The target is antibiotic biosynthesis monooxygenase from Labrenzia sp. VG12.

Target sequence: MFAVTVLFQIKEGQMDAFMPLMIDNAQASMRLEPGCRQFDVCCDAARPHDVFLYEIYDDEAAFKAHLQTAHFLSFDAAVADMIREKTVRTYLQVAQ

Starting antibody Fv, heavy (HC) and light (LC) chains each numbered sequentially: VH: EVQLVESGGGLIQPGGSLRLSCVVSGFSLRLFEMSWIRQAPGKGLEWVSVIRVSGTTYYADSVKGRFTISRDSSQNTLYLQMNSLRAEDTAVYYCARLQRRDDAWGQGTLVTVSS VL: DIQMTQSPSPLSASVGDRVTITCQASQDMYGILNWYQQKPGKAPKLLIHDASTLEAGVPSRFSGSGSGTDFTFTISSLQPEDIATYYCQQDGENSYTFGGGTKVEIK

Modelled complex:
Amino acid sequence: MFAVTVLFQIKEGQMDAFMPLMIDNAQASMRLEPGCRQFDVCCDAARPHDVFLYEIYDDEAAFKAHLQTAHFLSFDAAVADMIREKTVRTYLQVAQ
Amino acid sequence: EVQLVESGGGLIQPGGSLRLSCVVSGFSLRLFEMSWIRQAPGKGLEWVSVIRVSGTTYYADSVKGRFTISRDSSQNTLYLQMNSLRAEDTAVYYCARLQRRDDAWGQGTLVTVSS
Amino acid sequence: DIQMTQSPSPLSASVGDRVTITCQASQDMYGILNWYQQKPGKAPKLLIHDASTLEAGVPSRFSGSGSGTDFTFTISSLQPEDIATYYCQQDGENSYTFGGGTKVEIK
């Protein structure tokens, strides 16, 4: 398994536009990508501009395939101006 | 617990209109895509419509232009507005959350379109 | 549009029999195919997702296999409570598709 974490810090006033697009992309990834095992979208009222993703793929190649999907490319383009900062980390070992 | 309860079915003449409702509990409609599925008497399941979390909607060709899916997230209620009804629209209508590991269906509401 | 063909329909078997239902898709599903059970007078229930993964609480006598365009659903030992219609189902980008269904009866 291959894990990916993403922390988005969303621009002031953009969360209401960002979140539905993020959830659509998460659900499309689970629906359309055989290599996507888990895609969680997390938020917390204490950090109202943060969106945290926890993603699990079969392997790194499955994650690279995700980055080439029509639903990801459309999402990425649509939200680009809403994001103040994005931090991505990857993990080669996952214990469950 | 997750529950979906459909209502608004009944007997209607061809060309008429009905609005179906599905009240959900145990989850927020604004976080999940939702579908309507129908089943004509003695027939199989037919997907009718979906509304994505973004509000984007899709329809089966058999109902496109006549049916409208919508939701009111503040009331946790999904709707299906059915216009220009035909005899072939006669079916039990289910609302559903079609999601792996978290699939949920209502018990259905009967729509009968007959002259 | 993806079209799906189920067979057999209908199917009669005895208690304890192995029951096999097939679903053939018009194009490659990449292993993303679901199986539903619908008992008389009840809403459908998801049994298997992604060809072979059982939903929580589903008895182990149910199984699924297949990839590409050809998928199989199996009941290893038919029980009286398994009388139902079984549907394969696929998620598309813009639509969802159910197979025609296979009604399983006890003879």
């Amino acid at each position: 398994m291959f894990a990916v974490t993403v922390l988005f810090q969303i621009k002031e006033g953009q969360m209401d536009a960002f979140m539905p697009l993020m959830i659509d992309n998460a659900q499309a990834s689970m629906r359309l990508e055989p290599g996507c095992r888990q895609f969680d979208v997390c938020c917390d009222a204490a950090r109202p501009h943060d969106v945290f993703l926890y993603e699990i793929y079969d392997d790194e190649a499955a994650f690279k395939a995700h980055l080439q999907t029509a639903h990801f490319l459309s999402f990425d383009a649509a939200v680009a101006d809403m994001i103040r900062e994005k931090t991505v980390r990857t993990y080669l070992q996952v214990a469950q | 617990e997750v529950q979906l309860v459909e209502s608004g079915g009944g007997l209607i003449q061809p060309g008429g209109s009905l609005r179906l409702s599905c009240v959900v509990s145990g989850f927020s409609l604004r976080l999940f895509e939702m579908s309507w599925i129908r089943q004509a008497p003695g027939k199989g399941l037919e997907w009718v419509s979906v509304i994505r979390v973004s509000g984007t909607t899709y329809y089966a060709d058999s109902v496109k232009g006549r049916f409208t899916i919508s939701r009111d997230s503040s009331q946790n209620t999904l709707y299906l507005q059915m216009n220009s009804l035909r005899a072939e629209d006669t079916a039990v209508y289910y609302c559903a959350r079609l999601q792996r590991r978290d699939d949920a269906w209502g018990q259905g509401t009967l729509v009968t379109v007959s002259s | 549009d993806i079209q799906m063909t189920q067979s057999p329909s209908p199917l009669s078997a005895s208690v304890g029999d192995r029951v096999t239902i097939t679903c053939q898709a018009s194009q490659d599903m990449y292993g993303i195919l679901n199986w539903y059970q619908q008992k008389p007078g009840k809403a459908p229930k998801l049994l298997i997702h992604d060809a072979s993964t059982l939903e929580a609480g589903v008895p182990s006598r149910f199984s699924g296999s297949g990839s590409g365009t050809d998928f199989t659903f199996t009941i290893s030992s038919l029980q009286p409570e398994d009388i139902a219609t079984y549907y394969c189902q696929q998620d598309g980008e813009n639509s969802y598709t159910f197979g025609g269904g296979t009604k399983v009866e006890i003879k």

Every structure and outcome here is a computed view of the interface, with nothing measured in a lab.

What happens with HC L31→D + LC E93→D? The leucine's backbone hydrogen-bonds to target Q27, and the glutamate rests against target L32. This variant comes out far behind the starting design in the prediction. It cannot be placed reliably on the target, so contacts offer no explanation, and neither edit can be singled out.

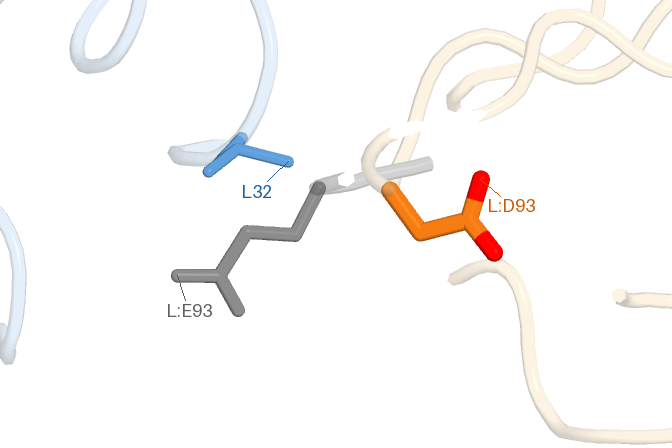
LC E93→D near target L32, with the variant overlaid on the earlier pose; old side chains are gray, new ones orange and target residues blue. Each close-up shows one of several predicted models, with close polar atoms joined by dashes; the discussion ignores those that don't recur across predictions.

How does HC R52→N fare, given that this arginine lies near the like charge of target R31? It comes out behind, and its placement is uncertain. Removing the charge is evidently not enough, and the starting design remains the incumbent.

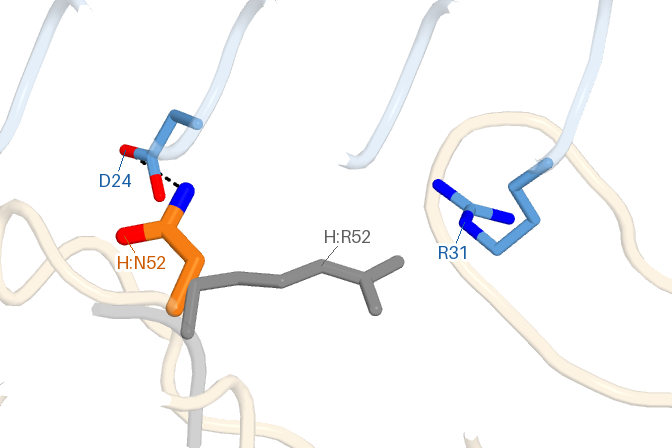
HC R52→N with target D24 and R31.

What about HC E33→M, which replaces a salt bridge to target R31? The prediction puts it ahead, making it the incumbent. The methionine lies against R31 and its backbone hydrogen-bonds to target Q27, while HC R52 gains contact with target D24 and HC R100 with target R31 and E33. A flexible nonpolar chain may suit the hydrocarbon stretch of R31 without the cost of stripping water from a carboxylate.

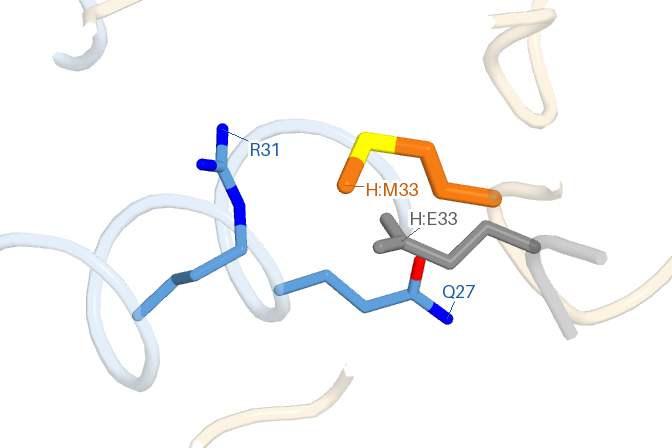
HC E33→M with target Q27 and R31.

What does HC V53→S do? The valine nestles against P20 and I23 on a target helix, and its backbone hydrogen-bonds to target D24. The variant falls far behind, with no dependable pose. Serine is probably too small and polar to cover that hydrophobic patch.

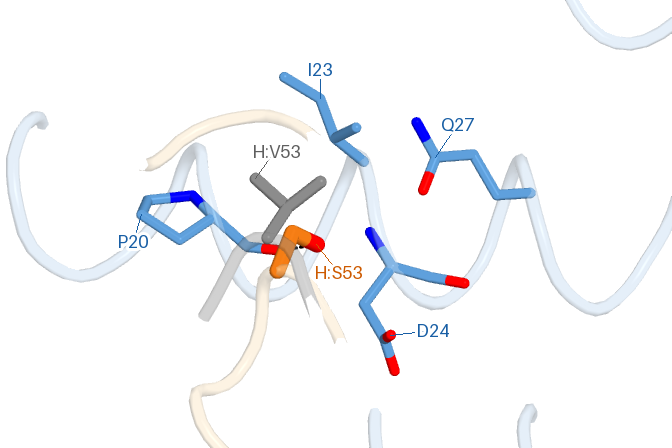
HC V53→S with target P20, I23, D24 and Q27.

Where does LC D91→P land, when the aspartate both touches target R31 and forms a salt bridge with it? It comes out ahead and joins HC M33 in the incumbent. Proline contacts R31 and also target L32. Its rigid, nonpolar ring plausibly fits beside the leucine and may steady the binder's loop.

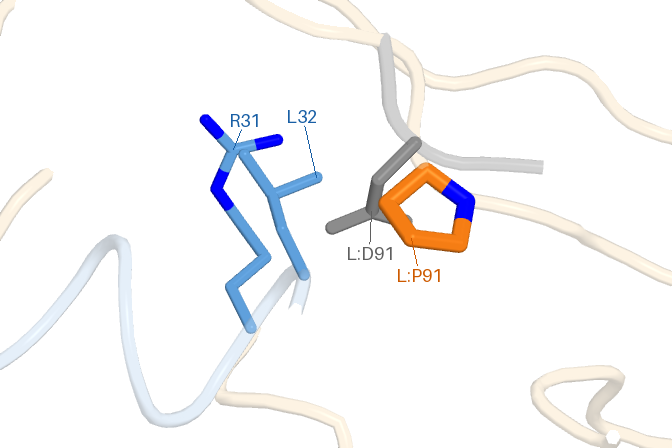
LC D91→P with target R31 and L32.

How about HC S54→Y + LC N94→W? The serine hydrogen-bonds to target D24 through both backbone and side chain, and the asparagine only grazes target R31. The pair comes out far behind in the prediction. The pose shifts, with tyrosine against target L21 and D24 and tryptophan against target A28. Position 54 loses its hydrogen bonds, HC L31 and M33 lose theirs to target Q27, and M33 leaves R31. Either large ring, or both, may force the move.

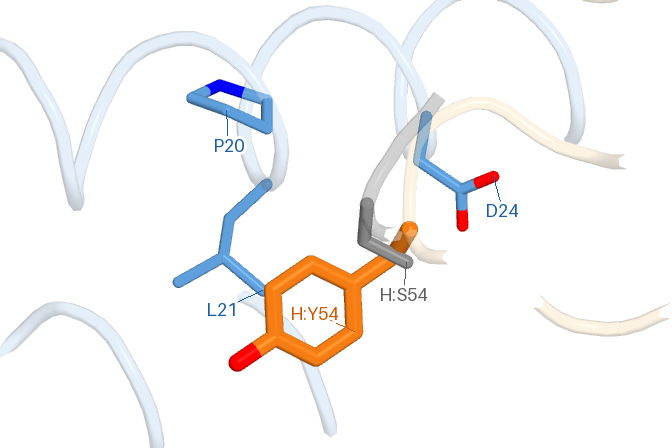
HC S54→Y with target P20, L21 and D24.

What follows from LC I32→R, at an isoleucine touching target L32, E33 and P34? This one finishes behind the incumbent. Arginine keeps L32 and P34 but loses E33, despite their opposite charges. LC D50 reaches P34, while LC P91 leaves L32 and HC R100 leaves target R31. A compact hydrophobic side chain seems to fit this spot better.

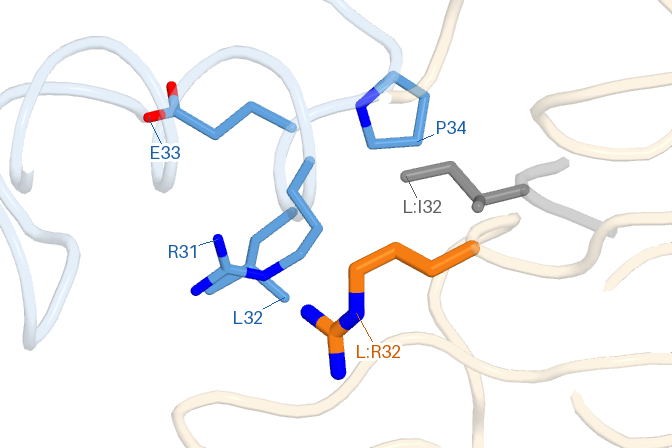
LC I32→R with target R31, L32, E33 and P34.

How does HC R52→L + HC G55→A compare? The arginine touches target D24 and remains near target R31, while the glycine has no lasting target contact. The variant comes out ahead, and both edits carry forward. Leucine keeps the D24 contact without the like charge, alanine stays off the target, and LC P91 loses touch with R31. Since asparagine at 52 fell behind in the starting design, nonpolar bulk may matter as well as charge, though the alanine could share the credit.

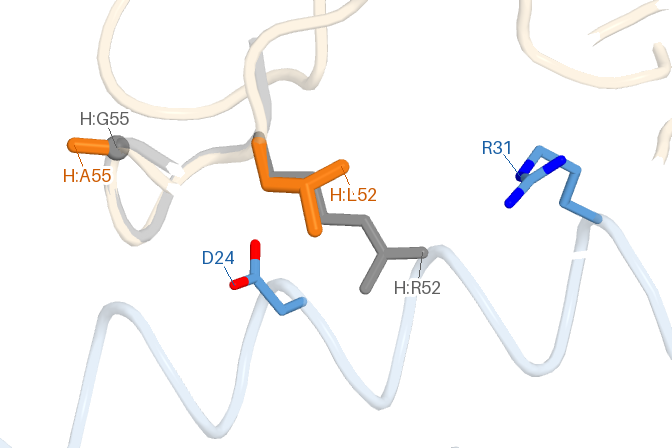
HC R52→L + HC G55→A with target D24 and R31.

What is the effect of HC R100→F + LC S95→A? The arginine hydrogen-bonds to the backbone of target M30, E33 and P34 and lies against target R31, which the serine merely brushes. The prediction places this variant far behind. Phenylalanine meets target Q27 instead, alanine makes no lasting contact, and LC Y30, I32 and E93 lose contacts to the target's P34, E33 and R31, respectively. Losing arginine's hydrogen-bond donors is the likely cause, although the edits are not tested apart.

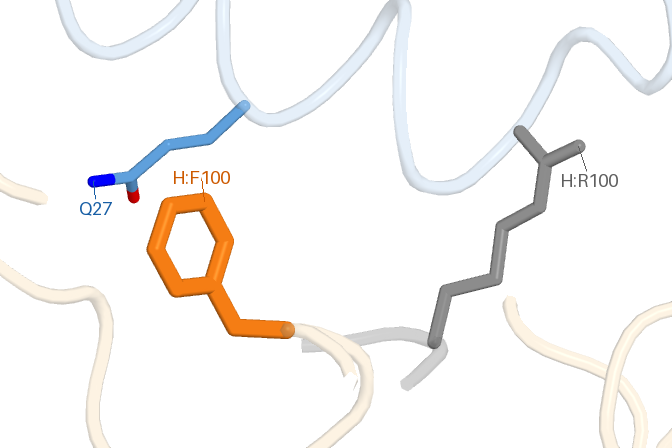
HC R100→F with target Q27, the old binder overlaid on the new pose.

What comes of HC R101→K, where the arginine only skims target M30, C36 and R37? It comes out level, so the incumbent stays. Lysine has no lasting target contact, and HC R100 shifts its packing from target R31 to P34. Position 101 appears peripheral.

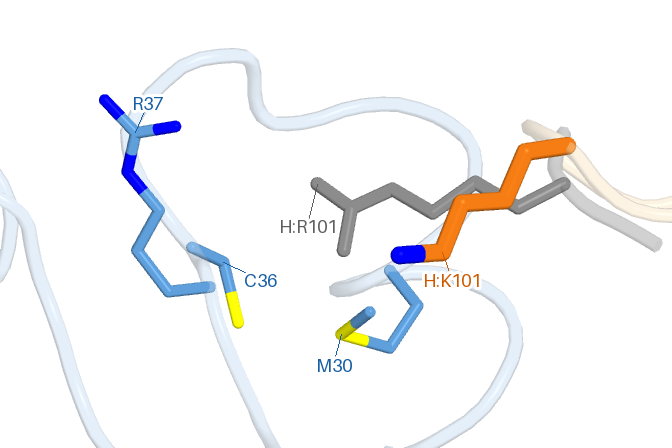
HC R101→K with target M30, C36 and R37.

And LC Y30→V, at a tyrosine resting on target P34? The prediction has it about even, and the edit is not kept. Valine still reaches P34, though HC R100 loses its contact with target R31. The aromatic ring seems dispensable here.

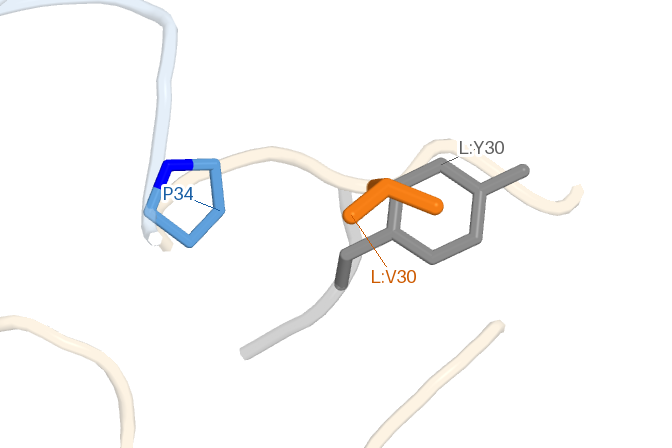
LC Y30→V with target P34.

How does LC Y30→W + LC Y96→F do? These tyrosines touch target P34 and R31, respectively. Together the edits come out far behind. Both new rings keep those partners and LC P91 regains R31, but LC G92 loses its backbone hydrogen bond to R31. Tryptophan's bulk or the missing hydroxyl at 96 may be responsible, but the contacts do little to explain so large a drop.

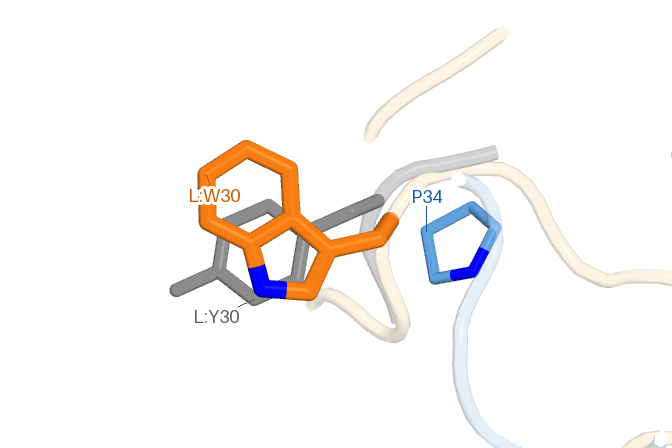
LC Y30→W with target P34.

What if HC R101→K + LC Y30→V are combined, replacing the light contacts with target M30, C36 and R37 and the ring against target P34? The variant draws level, and the incumbent stands. Lysine again stays off the target, while valine now meets target L32. HC R100 trades packing against target R31 for M30 and P34, and LC I32 loses target E33. These rearrangements appear to balance out.

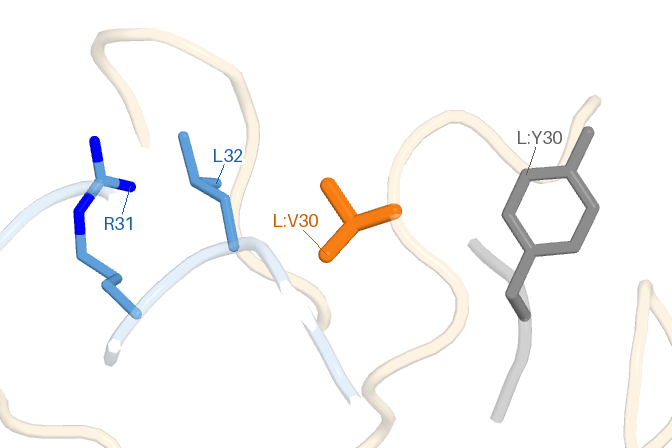
LC Y30→V with target R31 and L32, the old binder overlaid on the new pose.

Where does HC M33→E + LC Y30→S end up? The methionine touches target R31 and hydrogen-bonds to target Q27 through its backbone, and the tyrosine lies on target P34. In the prediction it comes out far behind. Glutamate restores the salt bridge and keeps the Q27 bond, and serine still touches P34, but HC R100 loses its R31 contact and its hydrogen bond to P34. This fits the earlier preference for methionine, though the small, polar serine may also contribute.

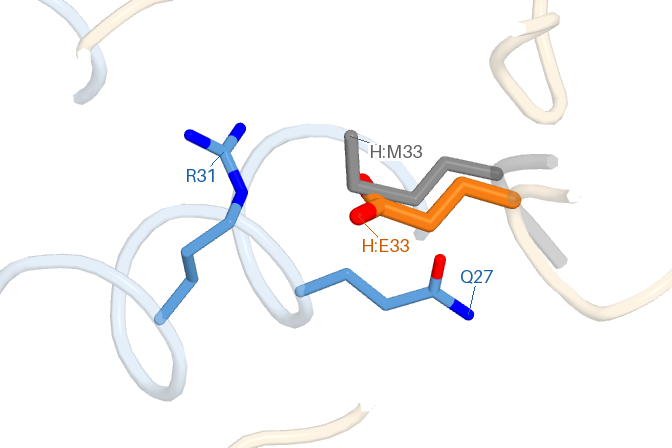
HC M33→E with target Q27 and R31.

What does HC T56→I bring, at a threonine with no lasting target contact? It comes out neither ahead nor behind and is not kept. LC S95 gains a backbone hydrogen bond to target R31, but the isoleucine stays clear of the target, which probably explains its lack of effect.

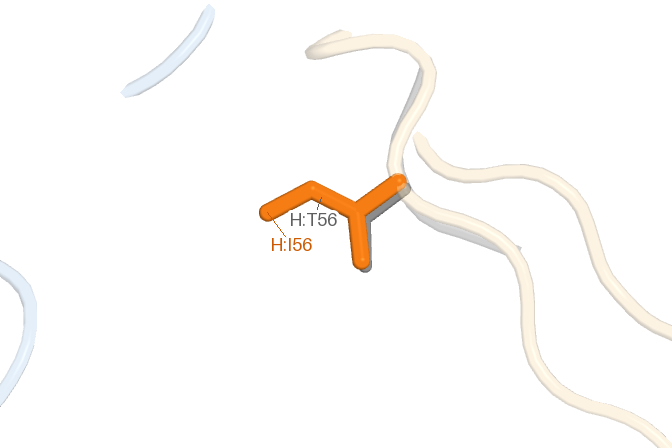
HC T56→I, with no target residue close enough to draw.

The best design carries HC E33→M + HC R52→L + HC G55→A + LC D91→P. It comes out far ahead of the start in the prediction, with a confidently modelled interface.

Final sequence: VH: EVQLVESGGGLIQPGGSLRLSCVVSGFSLRLFMMSWIRQAPGKGLEWVSVILVSATTYYADSVKGRFTISRDSSQNTLYLQMNSLRAEDTAVYYCARLQRRDDAWGQGTLVTVSS VL: DIQMTQSPSPLSASVGDRVTITCQASQDMYGILNWYQQKPGKAPKLLIHDASTLEAGVPSRFSGSGSGTDFTFTISSLQPEDIATYYCQQPGENSYTFGGGTKVEIK

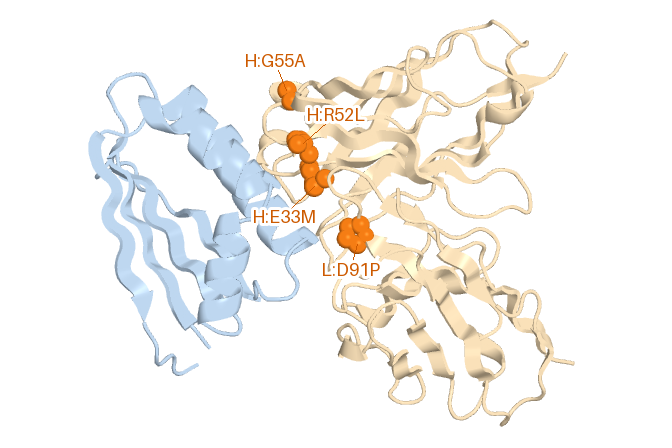
The final complex, with the target pale blue, the binder pale orange and side chains that differ from the start as orange spheres.

The predictions favor surrounding target R31 and L32 with largely nonpolar side chains: methionine at HC 33, proline at LC 91 and isoleucine at LC 32, alongside the retained LC Y96. Backbone hydrogen bonds from LC G92 and E93 hold R31. Along the helix, they favor hydrophobic HC V53 against target P20 and I23, and leucine at HC 52 beside target D24, tested only with HC A55.

Paired edits suggest keeping small, hydrogen-bonding HC S54 at D24, and HC R100 to bond with the target backbone from M30 to P34. LC 30 tolerates valine, HC 101 lysine and HC 56 isoleucine. The predictions disfavor acids at HC 33 and LC 91, despite their salt bridges, as well as asparagine at HC 52, serine at HC 53 and arginine at LC 32. Larger rings also warrant caution, though they are tried only in paired edits.